How can a small protein grip a surface that mixes charged side chains, exposed backbone and nonpolar patches? Burying carbon is favorable, but polar groups stripped of water need new partners. A site on 2-dehydropantoate 2-reductase from Euryarchaeota poses this problem for a 65-residue minibinder.

Target: MNITVLGSGAMGSLFGGLLTADGHDLTLVDVWKEHIETMKERGLVISTPEGTERNIEVEATADPSSIGNADLVIVFVKSYQTKEALQDTSGFFDENVDVLTLQNGLGNPETISEYVPEKNIIAGVTAHGSTLKNPGHIIHAGVGPTKIGRYFTENDEKVSQLSKILTSAGFETEVTERIREEIWEKLLVNVGINPPTALARVRNGLLVETEAGEELIETIVNEALQVAVEEGVNVREDIVNHVKNVASSTSANKSSMLQDIEAGKKTEIEYLTGSIVRRAEKHDIEVPINRTLKHLVELSERTQNGT

Starting binder: MKTFEELVEKFKEVKRSFGRSTSAERAEAFRELMEMAREQEDEEAREEMRRYIFDFFFYGFDFNQ

Predicted structure:
Amino acid sequence: MNITVLGSGAMGSLFGGLLTADGHDLTLVDVWKEHIETMKERGLVISTPEGTERNIEVEATADPSSIGNADLVIVFVKSYQTKEALQDTSGFFDENVDVLTLQNGLGNPETISEYVPEKNIIAGVTAHGSTLKNPGHIIHAGVGPTKIGRYFTENDEKVSQLSKILTSAGFETEVTERIREEIWEKLLVNVGINPPTALARVRNGLLVETEAGEELIETIVNEALQVAVEEGVNVREDIVNHVKNVASSTSANKSSMLQDIEAGKKTEIEYLTGSIVRRAEKHDIEVPINRTLKHLVELSERTQNGT
Amino acid sequence: MKTFEELVEKFKEVKRSFGRSTSAERAEAFRELMEMAREQEDEEAREEMRRYIFDFFFYGFDFNQ
């Protein structure tokens, strides 16, 4: 299979590297010259956090013209870069190319549909994590499952084949008939768990070990759910209980948002709860609980950085 | 072939130690648990455990790690 990865940051390099190692003809495309040149000259290094390394010989370029030969394009640019990246590259796409987005956040398949036929769009959510260490060097920081599905149409054999290809490369992948819902459900889990744990400085389990925590999950998630309903997304009926079950099953974990606050880093609040707030405003839906949490996290970010 | 009870016990052990395990240990645990689940003879047990294991790893750490 001929594959192009559009955007070769930490995640694009991870997927591109492991798919190349599994024997696919793959080209990594990015505008970041130092990273591209390093990979062309010395290959891509993928290491574990423990320090085990692999060096993978990869095809990498800043020239998108090779895309016209692809059977599959995987989009890994940041969500705000998607429009520009596709404006620059979609003119090279074969009419039958499948486009997979594994980008974080909402709205990526819709943006892609401005440039690619809806029937060709596959969306996914991945629990794999990657960190860029240096140009040409990434750390495979997180290992977990991936879910994929056609976003606008029903799944077909090509989606099933893609799931097998990803799994063979080391990305355990499941096909879902509900990819739109799965994306929203993942977001709602994070929206329900991450802000309260970060603000209260608690591990996930406390949210279900206390009445206050359970009521926070219920209030936050039910308020945010209004936006999903307005957007026509059929979120699972038991979503509140599902979020509580995730908090329970990950009870010993600090959320990534709590870890960011503790490390004095900016959080992802803008791309999680901020996405809910912006979409609520667009639809004239009131989400005062989620807006308040967003602001409190933003204030907490400033406290760590100098106040 | 591992029994259902062995699968459940292994999964509990993995959950208990998840926050302290290495990336390599998590990867091996995920692969092993998914394989043990696929080997269960009872179809309903096989699918139920596969979903539980999948969901645990899917939500375990944030994508940004």
């Amino acid at each position: 299979m001929n594959i192009t990865v559009l955007g070769s940051g930490a995640m694009g390099s991870l997927f591109g590297g492991l798919l190349t190692a599994d024997g696919h003809d793959l080209t990594l495309v990015d505008v970041w010259k130092e990273h591209i040149e390093t990979m062309k000259e010395r290959g891509l290094v993928i290491s574990t956090p423990e320090g085990t390394e692999r060096n993978i010989e990869v095809e990498a370029t800043a020239d998108p013209s090779s895309i016209g030969n692809a059977d599959l394009v995987i989009v890994f640019v940041k969500s705000y870069q998607t429009k520009e990246a596709l404006q620059d590259t979609s003119g090279f796409f074969d009419e039958n190319v499948d486009v997979l987005t594994l980008q974080n956040g909402l709205g990526n398949p819709e943006t892609i549909s401005e440039y690619v036929p809806e029937k060709n769009i596959i969306a996914g959510v991945t629990a794999h994590g990657s960190t860029l260490k240096n140009p040409g060097h990434i750390i495979h920081a997180g290992v977990g499952p991936t879910k994929i599905g056609r976003y606008f149409t029903e799944n077909d054999e090509k989606v099933s084949q893609l799931s097998k290809i990803l799994t063979s490369a080391g990305f355990e992948t499941e096909v879902t008939e509900r990819i739109r819902e799965e994306i929203w459900e993942k977001l709602l889990v994070n929206v329900g768990i991450n802000p309260p744990t970060a603000l209260a400085r608690v591990r996930n389990g406390l949210l279900v070990e206390t009445e206050a925590g359970e009521e926070l999950i219920e209030t936050i998630v039910n308020e945010a759910l209004q936006v999903a309903v307005e957007e026509g997304v059929n979120v699972r009926e038991d979503i509140v209980n599902h979020v509580k079950n995730v908090a329970s099953s990950t009870s010993a974990n600090k959320s990534s948002m709590l870890q960011d606050i503790e490390a004095g880093k900016k959080t992802e609040i803008e791309y999680l709860t901020g996405s809910i707030v912006r979409r609520a405003e667009k639809h004239d839906i009131e989400v005062p609980i989620n807006r308040t949490l967003k602001h409190l996290v933003e204030l907490s970010e400033r406290t760590q950085n100098g106040t | 072939m591992k029994t259902f009870e062995e699968l459940v016990e292994k999964f509990k052990e993995v959950k208990r130690s998840f926050g302290r395990s290495t990336s390599a240990e998590r990867a091996e645990a995920f692969r092993e648990l998914m394989e043990m689940a696929r080997e269960q003879e009872d179809e309903e047990a096989r699918e139920e455990m596969r979903r539980y294991i999948f969901d645990f790893f899917f939500y375990g750490f944030d994508f940004n790690q």

Every structure and binding change here is a computational prediction, not an observation. Residues numbered up to 65 are the binder's unless stated otherwise; higher numbers are the target's. The starting binder is the first running best.

## Trial 1

Q: Do K15L, A24L, R50E and F57W together bring stronger predicted binding than the running best's?

A: No, predicted binding weakens. On helix 3, R50 loses its salt bridge to target E174, and the new glutamate may be repelled by this acidic patch. W57 keeps the old contact with P145 and adds others, including a hydrogen bond to the V143 backbone. Neither leucine makes steady contact. The charge reversal is a plausible cause, but is not isolated.

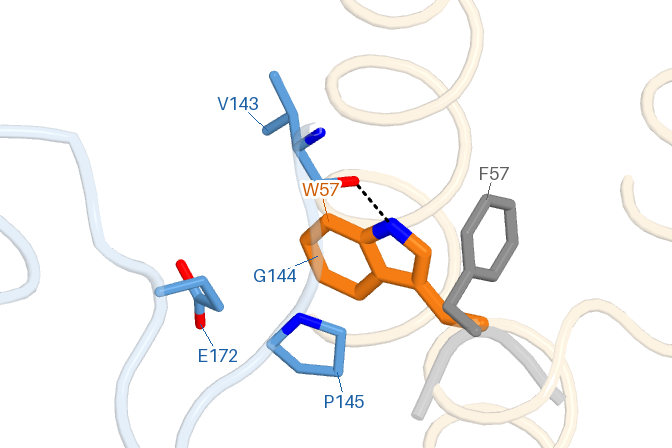
F57W near target V143, G144, P145 and E172, with the old side chain gray, the new one orange and target residues blue. These views use one predicted model apiece and draw its polar contacts as dashes; the description keeps to bonds found in a majority of the models.

## Trial 2

Q: True or false: compared with the running best, A27N with F58Y changes predicted binding very little.

A: True. Y58 reproduces phenylalanine's contacts, and N27 on helix 2 adds hydrogen bonds to the backbone of target A141 and V143. However, the binder shifts and loses hydrogen bonds from S23 and Y59, perhaps cancelling the gain. Neither swap is kept.

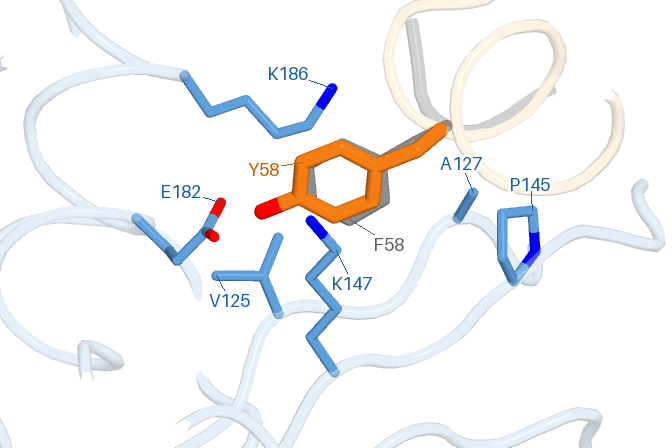
F58Y among target V125, P145, K147 and K186.

## Trial 3

Q: Sort M34D with R38I into one of three predicted bins: stronger binder, weaker binder or no change.

A: Weaker binder. Before these helix 2 swaps, R38 forms a salt bridge with target E172 and M34 grazes it. The variant cannot be placed reliably, so its contacts are unknown, but removing a positive charge and adding a negative one beside a glutamate is probably unfavorable.

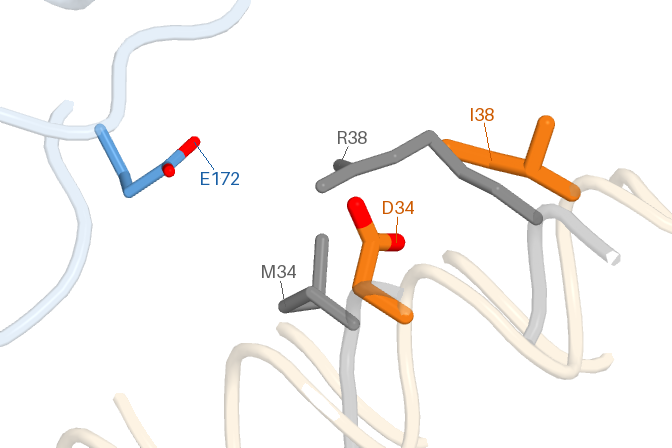
R38I and M34D with target E172.

## Trial 4

Q: Is F54I predicted to bind better, worse or the same as the running best?

A: Better, and it becomes the running best. On helix 3, F54 lies against target P145, K147 and E174; isoleucine keeps P145 and E174. Meanwhile R31 reaches V143 and M34 reaches E172, while S23 leaves target P49 and E50. The smaller, branched side chain may let helix 2 settle closer.

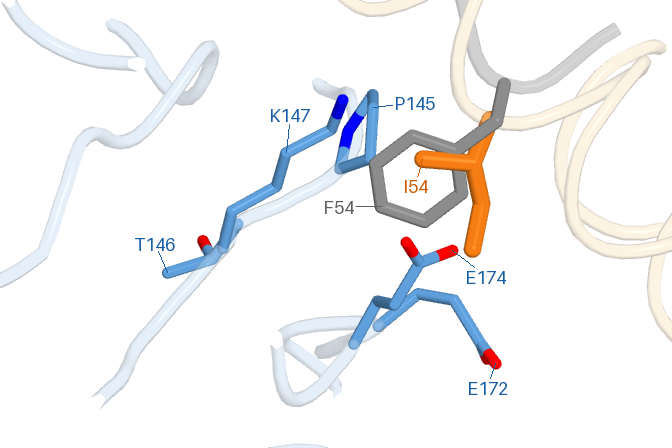
F54I beside target P145, K147 and E174.

## Trial 5

Q: Does I54Y with F58Q strengthen predicted binding over the running best?

A: No, predicted binding weakens. The F58 ring nestles among target V125, P145, K147 and K186, where lysine stems offer nonpolar surface. Glutamine trades that packing, and a backbone hydrogen bond to K186, for a hydrogen bond to K147. Y54 touches more residues than isoleucine but restores aromatic bulk, so either swap could contribute.

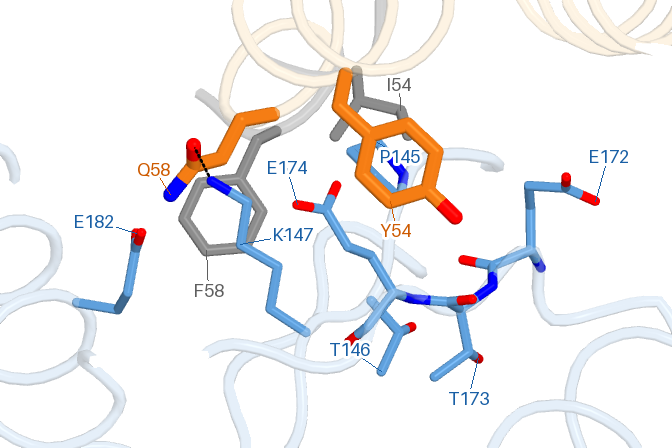
F58Q and I54Y near target P145, K147, E172 and E174.

## Trial 6

Q: True or false: A27S with Y59F leaves predicted binding close to that of the running best.

A: False; predicted binding improves, and both swaps carry forward. Serine keeps alanine's contact with target V143 and adds a hydrogen bond to its backbone. F59 stays against K186 and H242, exchanging V189 and V246 for E185. The binder also repositions, bringing F61 and D62 in its tail into hydrogen bonds with K186 and S256, respectively.

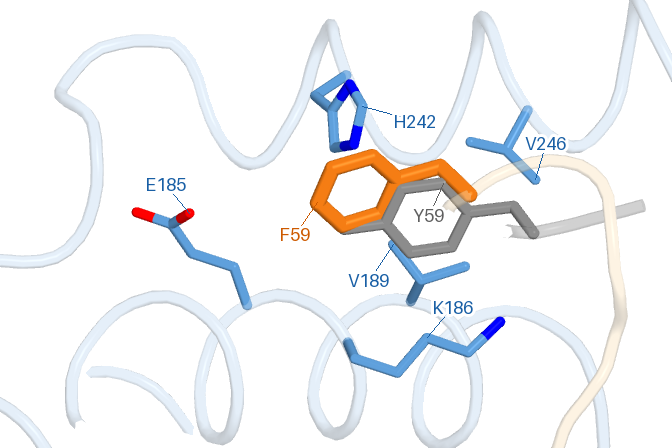
Y59F among target E185, K186, V189, H242 and V246.

## Trial 7

Q: Which predicted bin suits Q65G: stronger binder, weaker binder or no change?

A: No change, so the swap is dropped. The terminal Q65 rests against target G129, whereas glycine has no lasting contact. That contact apparently contributes little in this design.

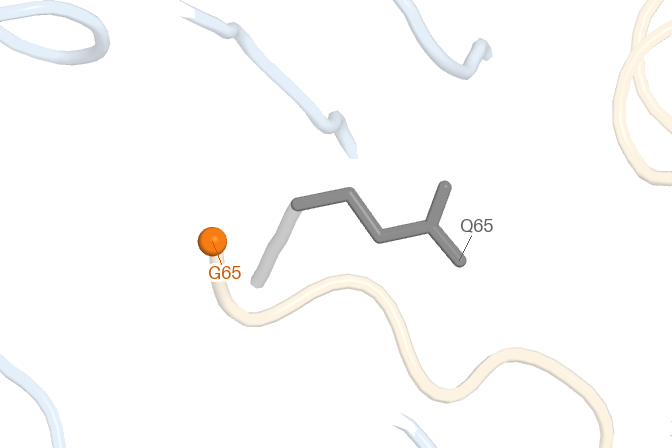
Q65G, with the old binder overlaid on the new pose and no target residue near enough to draw.

## Trial 8

Q: Is S27F with F63K better, worse or the same as the running best for predicted binding?

A: Much worse. No dependable bound arrangement emerges. Phenylalanine cannot make serine's hydrogen bond to target V143 and may be too large there. In the tail, F63 brushes K186, N190 and E268, so lysine would bring charge into mixed surroundings. The two effects cannot be separated.

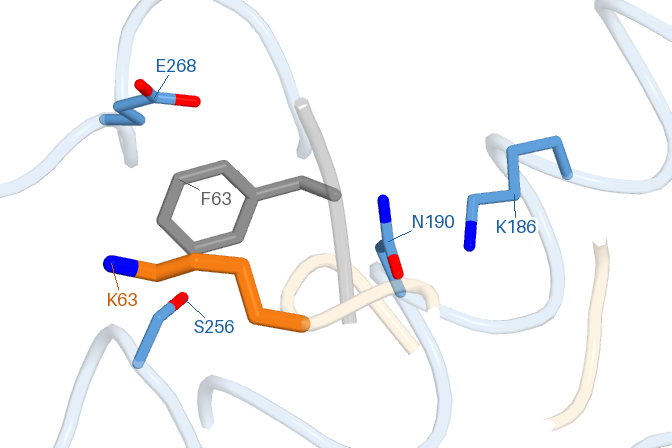
F63K overlaid on the earlier design's pose, near target K186, N190, S256 and E268.

## Trial 9

Q: Does S27A bring stronger predicted binding than the running best's?

A: No, predicted binding weakens. Alanine still touches target V143 but cannot hydrogen-bond to its backbone, and F30 loses its V143 contact too. This reversal isolates a swap from trial 6 and suggests that the serine hydroxyl earns its place by satisfying exposed backbone.

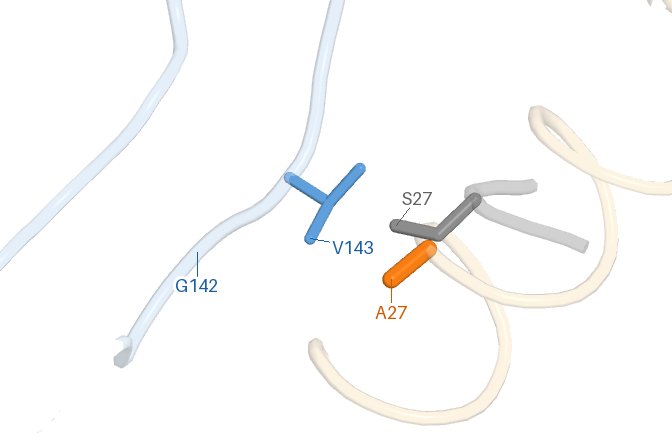
S27A beside target G142 and V143.

## Trial 10

Q: True or false: compared with the running best, F30W changes predicted binding very little.

A: False; predicted binding deteriorates sharply. Both rings reach from helix 2 to target V143, G144, P145 and E172, so the contacts do not explain the loss. The larger indole may simply fit this loop poorly.

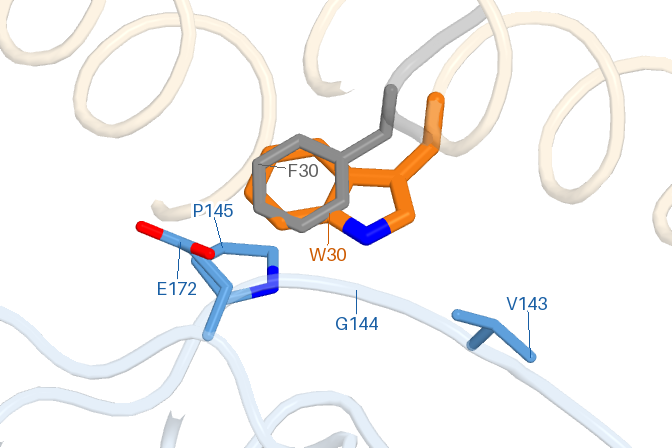
F30W against target V143, G144, P145 and E172.

## Trial 11

Q: Sort the combination R31M, F61M, N64Q and Q65N by prediction: stronger binder, weaker binder or no change.

A: No change, and none is kept. M31 touches target V143 as arginine does, suggesting that charge is dispensable there. M61 loses the ring's packing but retains the backbone hydrogen bond to K186. Positions 64 and 65 stay loosely engaged at most, while F63 gains a possibly compensating contact with V125.

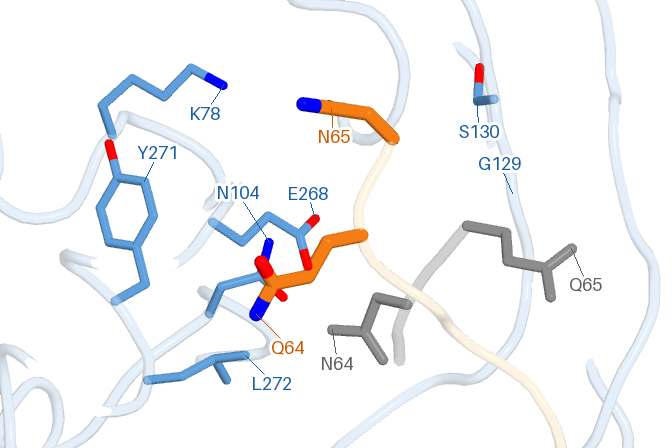
N64Q and Q65N near target K78, N104, G129 and S130.

## Trial 12

Q: Is F18R with F61Y expected to bind better, worse or the same as the running best?

A: Much worse. On helix 1, arginine gives up F18's contact with target T250. Y61 only skims T250, losing F61's packing on A127 and V143 through P145, plus its backbone hydrogen bond to K186. The binder shifts, and F58 loses its K186 hydrogen bond too. Since the tolerated M61 preserves these bonds, they may matter more than the ring, though F18R could share the blame.

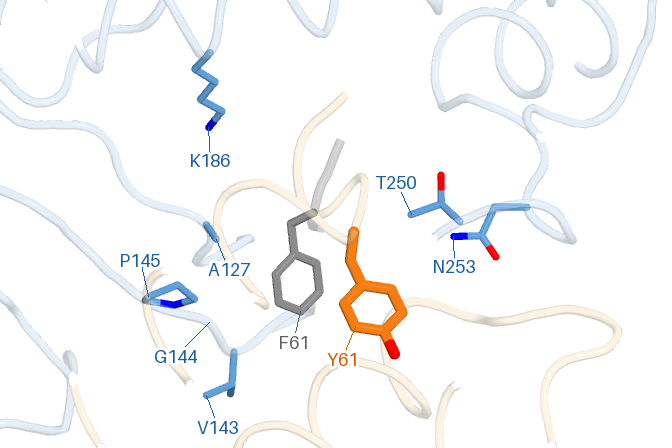
F61Y with target A127, V143, P145, K186 and T250.

## Trial 13

Q: Does R51S with Q65H bring stronger predicted binding than the running best's?

A: Yes, stronger binding is predicted, and both swaps carry forward. On helix 3, R51 hardly reaches target E174, whereas the short serine hydrogen-bonds to it. H65 exchanges glutamine's contact with G129 for a hydrogen bond to N104. Either new polar pairing could explain the gain.

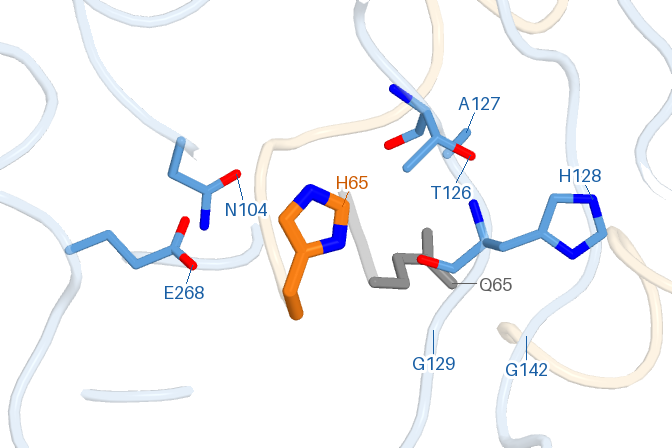
Q65H near target N104, H128 and G129.

## Trial 14

Q: True or false: S23L makes little difference to the running best's predicted binding.

A: True. On helix 2, serine grazes target A141, while leucine rests on G142. Covering this small patch seems to add little, and S23 stays.

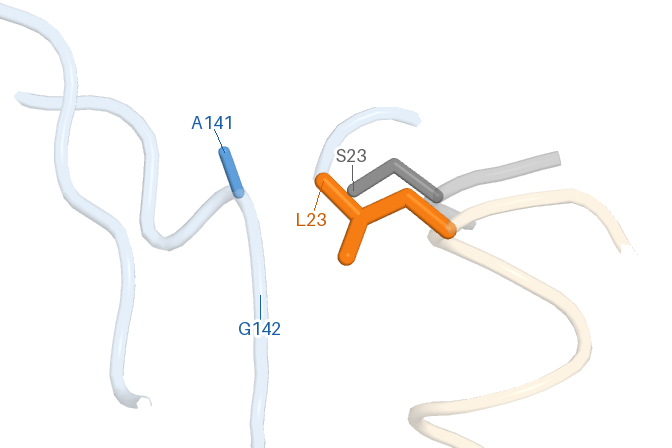
S23L beside target A141 and G142.

## Trial 15

Q: Place K15H with G19N in a predicted bin: stronger binder, weaker binder or no change.

A: Weaker binder. On helix 1, H15 loses lysine's faint contact with target S249, while N19 replaces glycine's light touches with hydrogen bonds to S251 and A252. Elsewhere, F59 leaves E185 and D62 loses a hydrogen bond to N194. Those losses may outweigh the local gains.

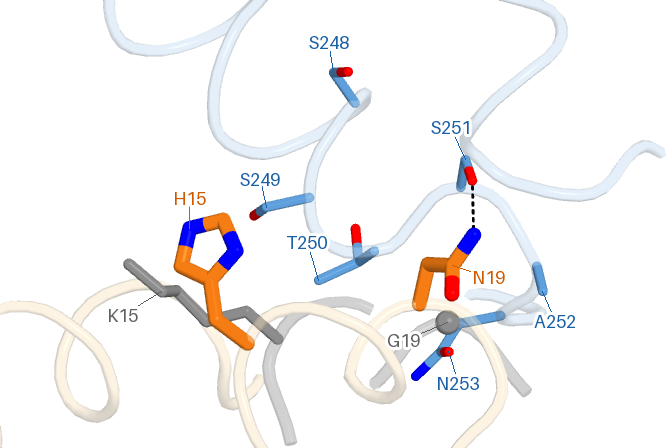
G19N and K15H near target S249, S251 and A252.

## Trial 16

Q: Is the variant with G19S, G60L, N64K and H65Q predicted to bind better, worse or the same as the running best?

A: Better, and all four swaps carry forward. Both glycines make only glancing contact. In their place, S19 forms backbone hydrogen bonds with target S249 and A252, and L60 on helix 3 covers V246, S249 and T250.

In the tail, K64 trades asparagine's S256 contact for a salt bridge to D260 and hydrogen bonds with the S130 and K266 backbones. Q65 keeps a hydrogen bond to N104, adds others to T126, H128 and E268, and touches target M11. Filled space and an anchored tail plausibly both help, but no swap is isolated.

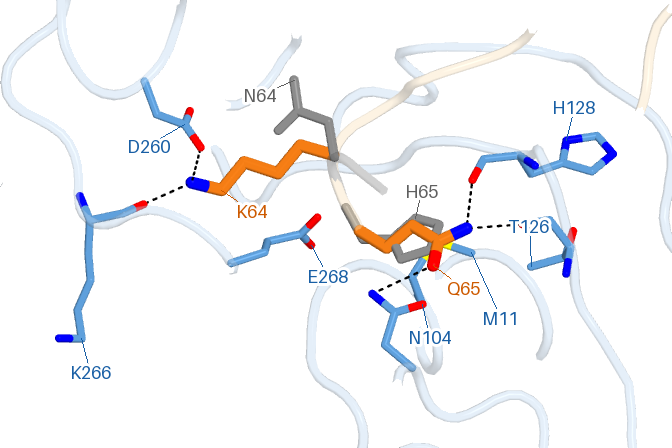
H65Q and N64K among target M11, N104, T126, H128, D260, K266 and E268.

## Trial 17

Q: Does R38K strengthen predicted binding over the running best?

A: No, predicted binding weakens. Lysine retains the salt bridge to target E172, so charge alone cannot explain this. Packing rearranges elsewhere, with some gains but losses at F58, F61 and F63. Arginine's longer reach and broad charged group may hold the binder in a better position.

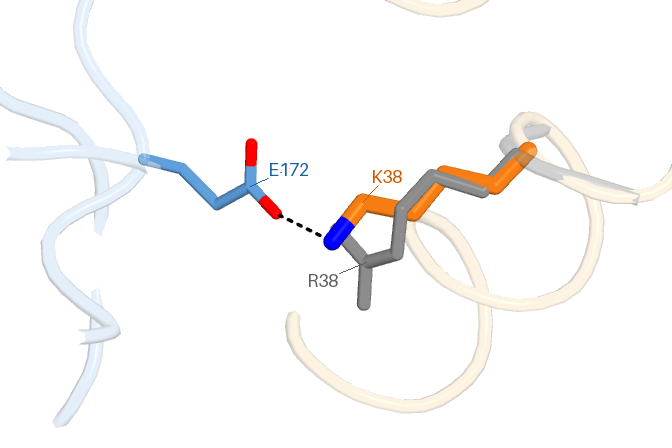
R38K beside target E172.

## The resulting design

The overall best comes from trial 16 and carries G19S, A27S, R51S, F54I, Y59F, G60L and N64K. It is predicted to bind far better than the starting binder, with a confidently modelled interface.

Final binder: MKTFEELVEKFKEVKRSFSRSTSAERSEAFRELMEMAREQEDEEAREEMRSYIIDFFFFLFDFKQ

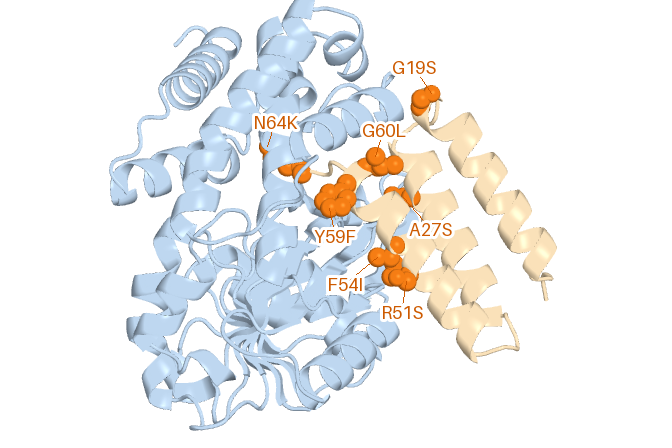
The final complex, with the target pale blue, the binder pale orange and side chains changed from the start as orange spheres.

## What this target wants

The predictions favor a closely fitted nonpolar center around target V143 through P145, with binder phenylalanines at 30 and 58 and the smaller isoleucine at 54. Beside it, they favor serine at 27 for the V143 backbone and arginine at 38 for E172.

With support only from combined swaps, they also favor R50 and S51 by the target's acidic strand, nonpolar F59 and L60 against its helices, S19 near A252, and a tail that hydrogen-bonds through F61's backbone, D62, K64 and Q65.

They disfavor tryptophan at 30, alanine at 27 and lysine at 38. Less certainly, they argue against acids facing E172 and E174, a bulky ring at 27, glutamine at 58, and changes that break the binder's backbone hydrogen bonds to K186.